# Nanobody mutations at a helical surface of tetratricopeptide repeat protein 28

The binder covered a helical surface near the C-terminal end of the target, where nonpolar side chains lie among polar and charged ones. The target was tetratricopeptide repeat protein 28 from Pleocyemata, possibly a single domain of it, and the binder was a 118-residue nanobody.

Target sequence: MSSLRAISVAAVTPSRTGAADAVSYMQQDLAVAKSLGDIAGECRAHGNLGSAYFSKGNYKEALTSHRYQLVLAMKCKDTQAAASALTSLGKWTQ

Starting nanobody: QVKLEESGGGLVQAGGSLRLSCAASGRTLSNVIFGWFRQTPGKERELVAAIFTSTGSTHYADSVKGRFTISRDNAKSTVYLQMNSLKPEDTAVYYCAAFVARTPQIYWGPGTQVTVSS

Predicted complex (target, then binder):
Amino acid sequence: MSSLRAISVAAVTPSRTGAADAVSYMQQDLAVAKSLGDIAGECRAHGNLGSAYFSKGNYKEALTSHRYQLVLAMKCKDTQAAASALTSLGKWTQ
Amino acid sequence: QVKLEESGGGLVQAGGSLRLSCAASGRTLSNVIFGWFRQTPGKERELVAAIFTSTGSTHYADSVKGRFTISRDNAKSTVYLQMNSLKPEDTAVYYCAAFVARTPQIYWGPGTQVTVSS
Repeated sequence: MSSLRAISVAAVTPSRTGAADAVSYMQQDLAVAKSLGDIAGECRAHGNLGSAYFSKGNYKEALTSHRYQLVLAMKCKDTQAAASALTSLGKWTQ
Repeated sequence: QVKLEESGGGLVQAGGSLRLSCAASGRTLSNVIFGWFRQTPGKERELVAAIFTSTGSTHYADSVKGRFTISRDNAKSTVYLQMNSLKPEDTAVYYCAAFVARTPQIYWGPGTQVTVSS
């Protein structure tokens, strides 16, 4: 019980452990959206994955996720989703 | 591969205007999003404006709406940012960016400095 509560505390604090739990959850969301053919849901899932990877410091994975978010936003002609993806891609500065 | 180069940056008085240009070379520019970003030291790059080449749709950050206009000249492969009613808060390095959905890749220019004096 204490180890589960410690994981829960880490999940609510900005930590790599909390970001790792979020990634696993959002990968399931992505798989469900793909299985349903839900392009808008897939776009959202990639955006959420990108943010979760970024919080973990997994910047390569974050960049990839946000690129796919942007591709799907373009397919949906969703200017606001595309702007969100571009904003996130801007955070990846070298 | 897409290569981008910004120009038109400089020093301008508050209330003034400036037009940034971004020359794009390389692959054809169909189905691309062009964007202008800006960055001040110690802060993340902020999306300022974007234009979708396929639809002509545009997007602006709330902080620049009504003052800045993104546009594109297909004949010259050039994207512009017209910046009017400039404020000291607009001082930043401005970057042109292009997103090519097919790859998918985002390409960045080297940036141009804009300084707005009060």

All structures and outcomes were computed, and none was checked by experiment. Numbering runs sequentially along each chain and follows no antibody scheme. Every mutation was in the binder, and each candidate was made from and compared with the best design so far, called the reference.

## CDR3 and the surface around target R67

P104->D + I106->T was predicted to diminish binding greatly. In CDR3, P104 had rested against target R67 and V71, and I106 against target L89. The aspartate formed a salt bridge with R67 but left V71, while the threonine left L89 and only grazed R67. Binder I33 and L47 also lost target L70 and L86, respectively. The new charge pair apparently could not offset the lost nonpolar contact, though neither mutation could be blamed individually.

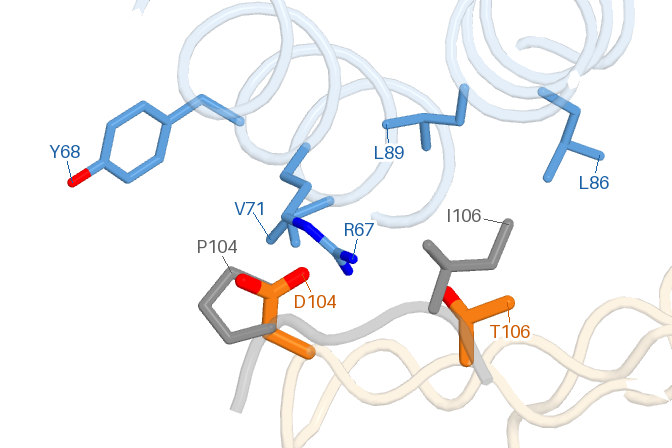
P104->D + I106->T near target R67, V71 and L89, with old side chains in gray, new ones in orange and target residues in blue. Dashes in these pictures mark polar contacts in a single prediction; the description keeps to bonds found in a majority of the models.

F99->T scored below the reference. The CDR3 phenylalanine had spanned target R67, L70, V71 and M74, whereas threonine reached only target L86. A salt bridge appeared between binder E44 and target K91, as did a hydrogen bond between binder W108 and target T93. These polar gains seemed a poor exchange for a broad ring covering a largely hydrophobic patch.

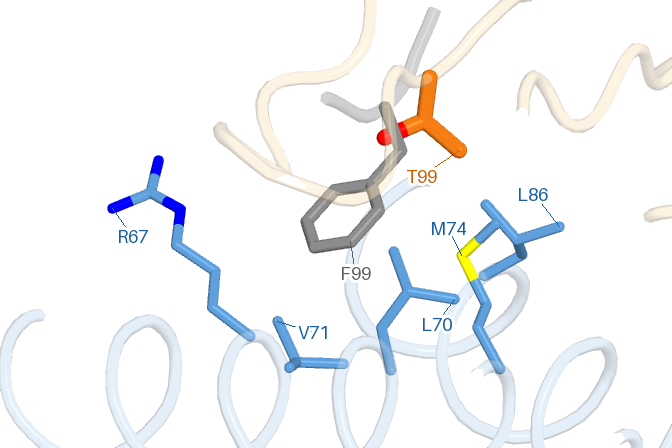
F99->T with target R67, L70, V71, M74 and L86.

With I106->V, predicted affinity decreased. Valine, one carbon smaller, gave up the contact with target L89 and found no lasting replacement, and binder P104 slipped off target V71. The shorter side chain probably lacked the necessary reach. The starting design remained the reference.

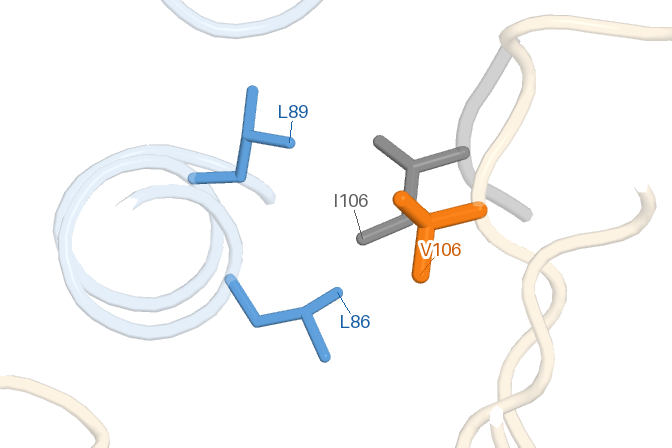
I106->V beside target L86 and L89.

P104->R was predicted to boost binding. Arginine kept proline's contacts with target R67 and V71, extended to target Y68 and made a backbone hydrogen bond to R67. Binder F99 additionally reached target L89. Although this brought two arginines together, the long aliphatic stem and a backbone freed from the proline ring may have mattered more than charge. This candidate became the reference.

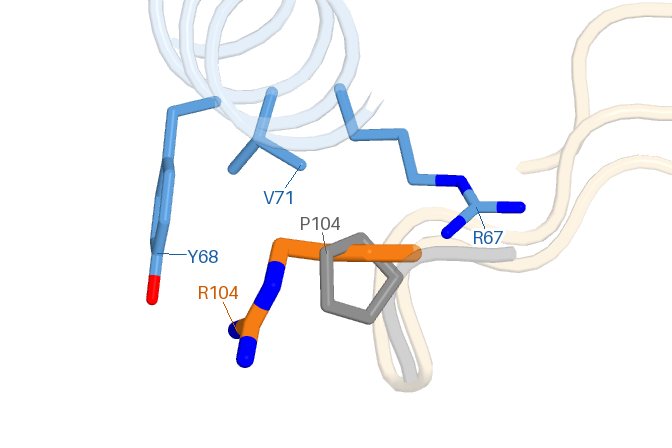
P104->R with target R67, Y68 and V71.

## CDR2 and CDR3 along the target helices

H59->V + F99->L was expected to reduce affinity sharply. In CDR2, valine touched target A83 just as histidine had. Leucine at 99 kept target L70 and gained L86, but abandoned R67, V71, M74 and L89. The binder shifted, pulling its L47 from target A83 and its F52 from target T79. The contacts suggested that leucine could not stand in for the ring, although the valine may have contributed.

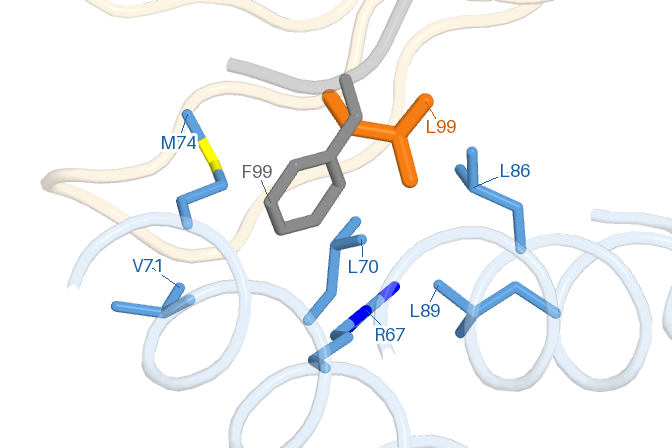
F99->L with target R67, L70, V71, M74, L86 and L89.

F52->N + I106->L scored above the reference, and both mutations were carried forward. In CDR2, F52 had lain against target T79 and A82. The asparagine merely brushed target M74, but binder S57 now hydrogen-bonded to T79, perhaps because the ring had made way. Leucine at 106 settled against target L89, which isoleucine had only skimmed in the reference. Either change could have supplied the gain.

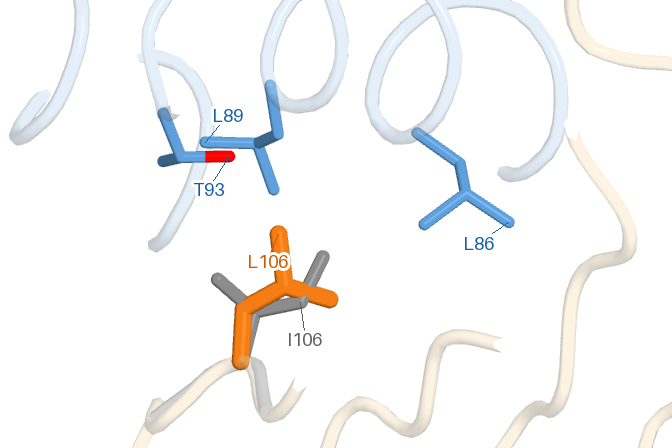
I106->L near target L86, L89 and T93.

## CDR3 beside target V71 and M74

A101->Y was predicted to be damaging. Tyrosine retained this CDR3 alanine's contact with target M74 and added V71. Elsewhere, however, binder I33 lost target L70, binder L47 lost target L86, and binder F99 lost target L89. The bulky ring may have propped the two surfaces apart.

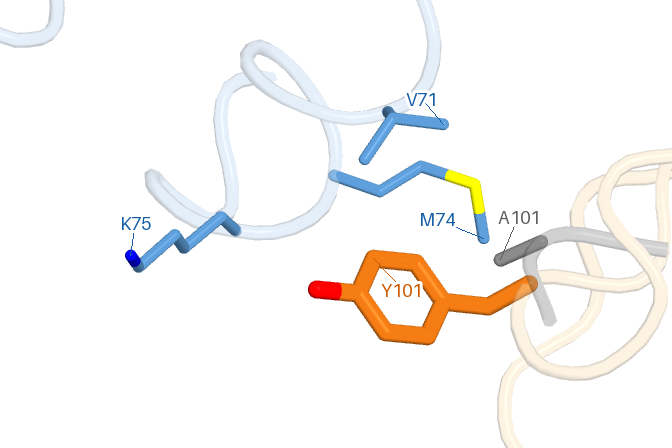
A101->Y with target V71, M74 and K75.

Predicted affinity decreased steeply with F99->E + A101->I. The binder adopted a different pose, giving up the patch that F99 had covered and the contact of A101 with target M74. The glutamate ended up near the like-charged target D38, which the isoleucine scarcely reached. A carboxylate is costly to bury against nonpolar side chains, a plausible cause of the move, though the isoleucine was not tested alone.

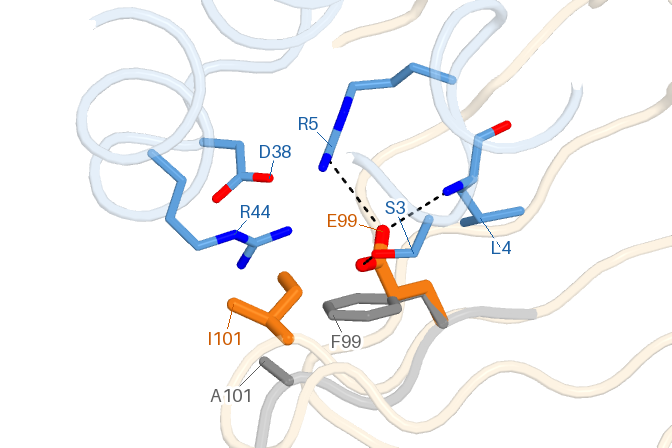
F99->E + A101->I with target R5, D38 and R44, the old binder laid onto the new pose.

F99->W + L106->K scored far below the reference. Both original residues had touched target L89, with F99 also covering the patch around target L70. The candidate could not be placed reliably, so no new contacts could be read. Tryptophan may have been too large, or lysine unsuited to a nonpolar neighbor.

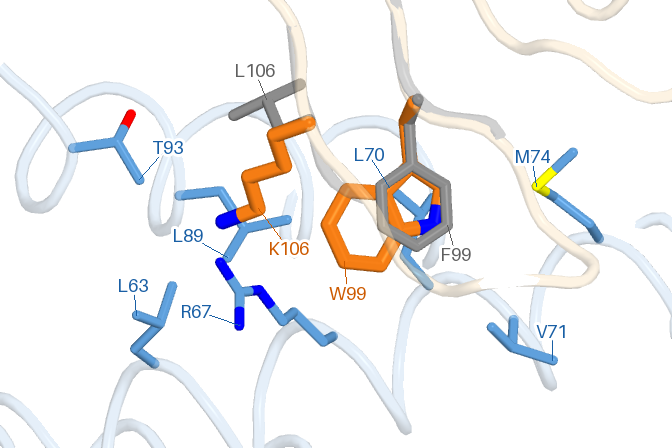
F99->W + L106->K laid onto the earlier design's pose, near target R67, L70, V71, M74 and L89.

S57->A + F99->L was predicted to diminish binding severely, and its position on the target was uncertain. Alanine removed the CDR2 hydroxyl that had been available to bond with target T79, and leucine removed the ring at 99. The result echoed the earlier leucine candidate, but again a second mutation clouded the cause. The reference was unchanged.

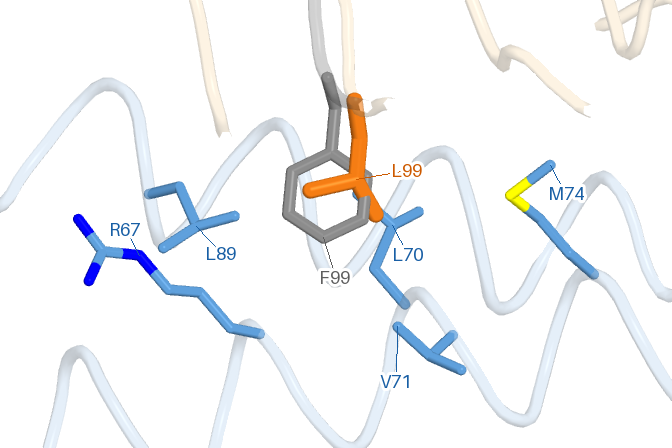
F99->L with target R67, L70, V71, M74 and L89.

## The three loops between target L70 and L86

I33->F + Q105->D was expected to enhance affinity. In CDR1, isoleucine had touched target L70 and M74. Phenylalanine kept both and spread across target T79, A82, A83 and L86. Framework F37 gained target T87, while framework L47 lost L86. Neither glutamine nor aspartate at CDR3 position 105 made a persistent contact. The ring's wider coverage was the likelier explanation, although it was not isolated. Both mutations entered the reference.

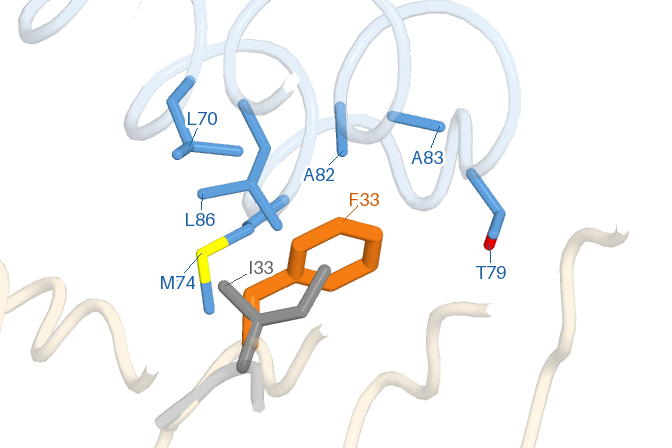
I33->F with target L70, M74, T79, A82, A83 and L86.

F99->D was predicted to be highly damaging. A short, charged side chain replaced the ring that had covered target R67, L70, V71, M74 and L89, and no dependable binding arrangement emerged. As a lone mutation, it supported the inference that this site needed nonpolar bulk, despite the positive charge of R67 nearby.

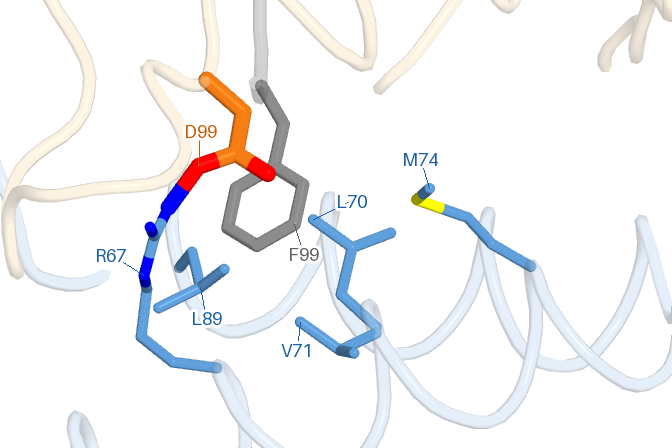
F99->D with target R67, L70, V71, M74 and L89.

T55->L was predicted to be tolerated, scoring about level with the reference. The CDR2 threonine had no regular partner, whereas leucine leaned against target K77. Binder H59 gained a hydrogen bond to target Q80, but the salt bridge between binder E44 and target K91 disappeared. These peripheral changes may have cancelled out or mattered little, and the mutation was not kept.

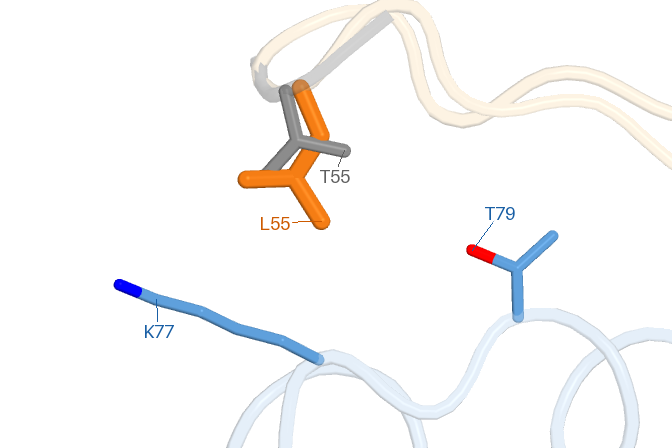
T55->L beside target K77 and T79.

R104->G + L106->I was expected to reduce affinity substantially. Glycine lost arginine's backbone hydrogen bond and its contacts with target Y68 and V71, staying only marginally in touch with R67. Isoleucine sat against target L89, which leucine touched only lightly in this reference. Binder F33 withdrew from target T79 and A83, and binder S57 lost its bond to T79. Removing the long side chain and making the loop more flexible probably accounted for much of the decline.

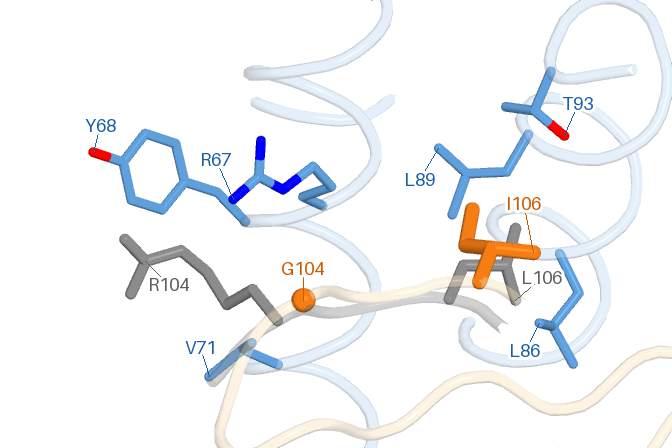
R104->G + L106->I with target R67, Y68, V71, L86 and L89.

## CDR1 and CDR2 around target M74 and T79

F33->W + S57->K scored well below the reference, a large loss. Tryptophan held target M74, T79, A82 and L86 but missed L70 and A83. Lysine replaced the serine's hydrogen bond to T79 with a glancing contact. Binder F37 also left target T87, and binder F99 left target L89. The larger ring may have fitted poorly, although its effect could not be separated from that of the lysine.

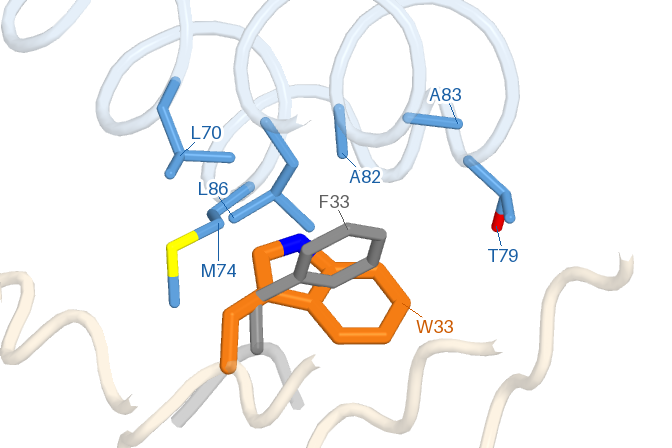
F33->W with target L70, M74, T79, A82, A83 and L86.

N52->S left predicted affinity essentially unchanged and was not adopted. Asparagine had only brushed target M74, and serine made no sustained contact. Binder S57 still touched target T79 but lost its hydrogen bond. Binder E44 lost its salt bridge to target K91, and the close fit of binder R104 against target R67 loosened. The contacts did not explain why these losses cost so little.

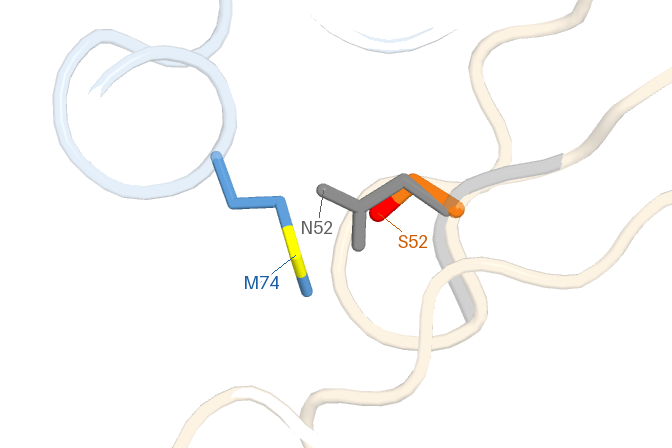
N52->S near target M74.

V32->S + F33->A was predicted to diminish binding. At CDR1 position 32, serine grazed target M74 much as valine had. Alanine at 33 kept only M74 from the broad surface that phenylalanine had covered. Binder F37, S57 and F99 also lost their respective interactions with target T87, T79 and L89. The missing ring was the more probable cause, and the reference stood.

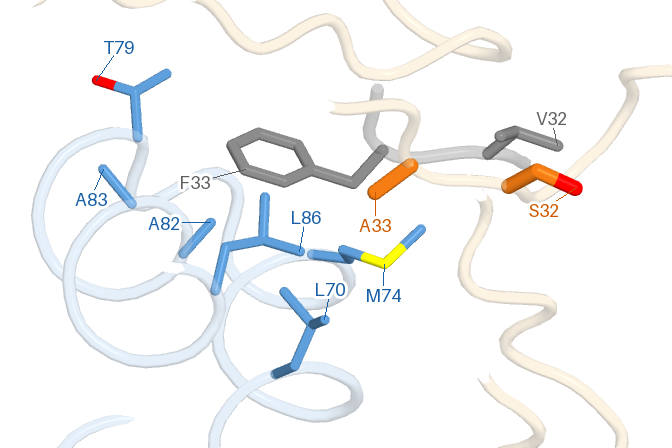
V32->S + F33->A with target L70, M74, T79, A82, A83 and L86.

## The assembled interface

The best design carried I33->F + F52->N + P104->R + Q105->D + I106->L. It scored far above the starting nanobody, and its interface was predicted with confidence.

Final nanobody: QVKLEESGGGLVQAGGSLRLSCAASGRTLSNVFFGWFRQTPGKERELVAAINTSTGSTHYADSVKGRFTISRDNAKSTVYLQMNSLKPEDTAVYYCAAFVARTRDLYWGPGTQVTVSS

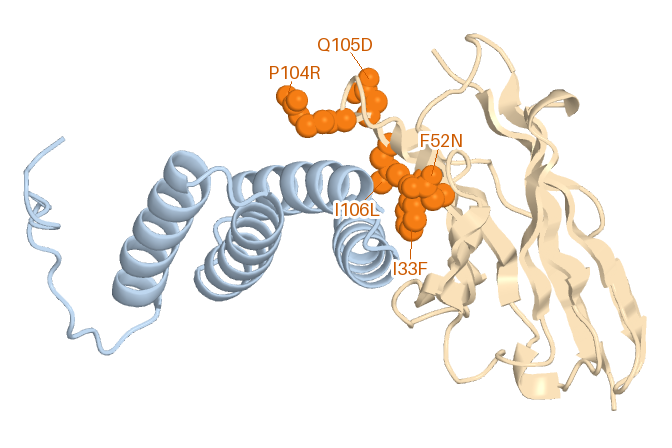
The whole final complex, with the target in pale blue, the binder in pale orange and side chains that differ from the start as orange spheres.

## Side chains suited to this surface

The predictions favored phenylalanine at binder positions 33 and 99, together covering the largely nonpolar surface formed by target L70, V71, M74, A82, A83, L86 and L89. Every candidate that replaced either ring scored lower, although several carried a second mutation. They also favored arginine at binder 104, lying along target R67, Y68 and V71, a small residue at 101 beside target M74, and leucine or isoleucine at 106 near target L89.

Binder F37, L47, H59 and W108 completed the modelled interface along the helix running from target A83 to G90. Either small polar residue tried at binder 52 was acceptable. The polar links from binder S57 to target T79 and from binder E44 to target K91 could be lost with little predicted cost.

The predictions argued against acidic or small side chains at binder 99, tyrosine at 101 and valine at 106. Less directly, they disfavored tryptophan or alanine at 33 and glycine or aspartate at 104. Overall, they favored close nonpolar coverage of these helices over added salt bridges or extra bulk.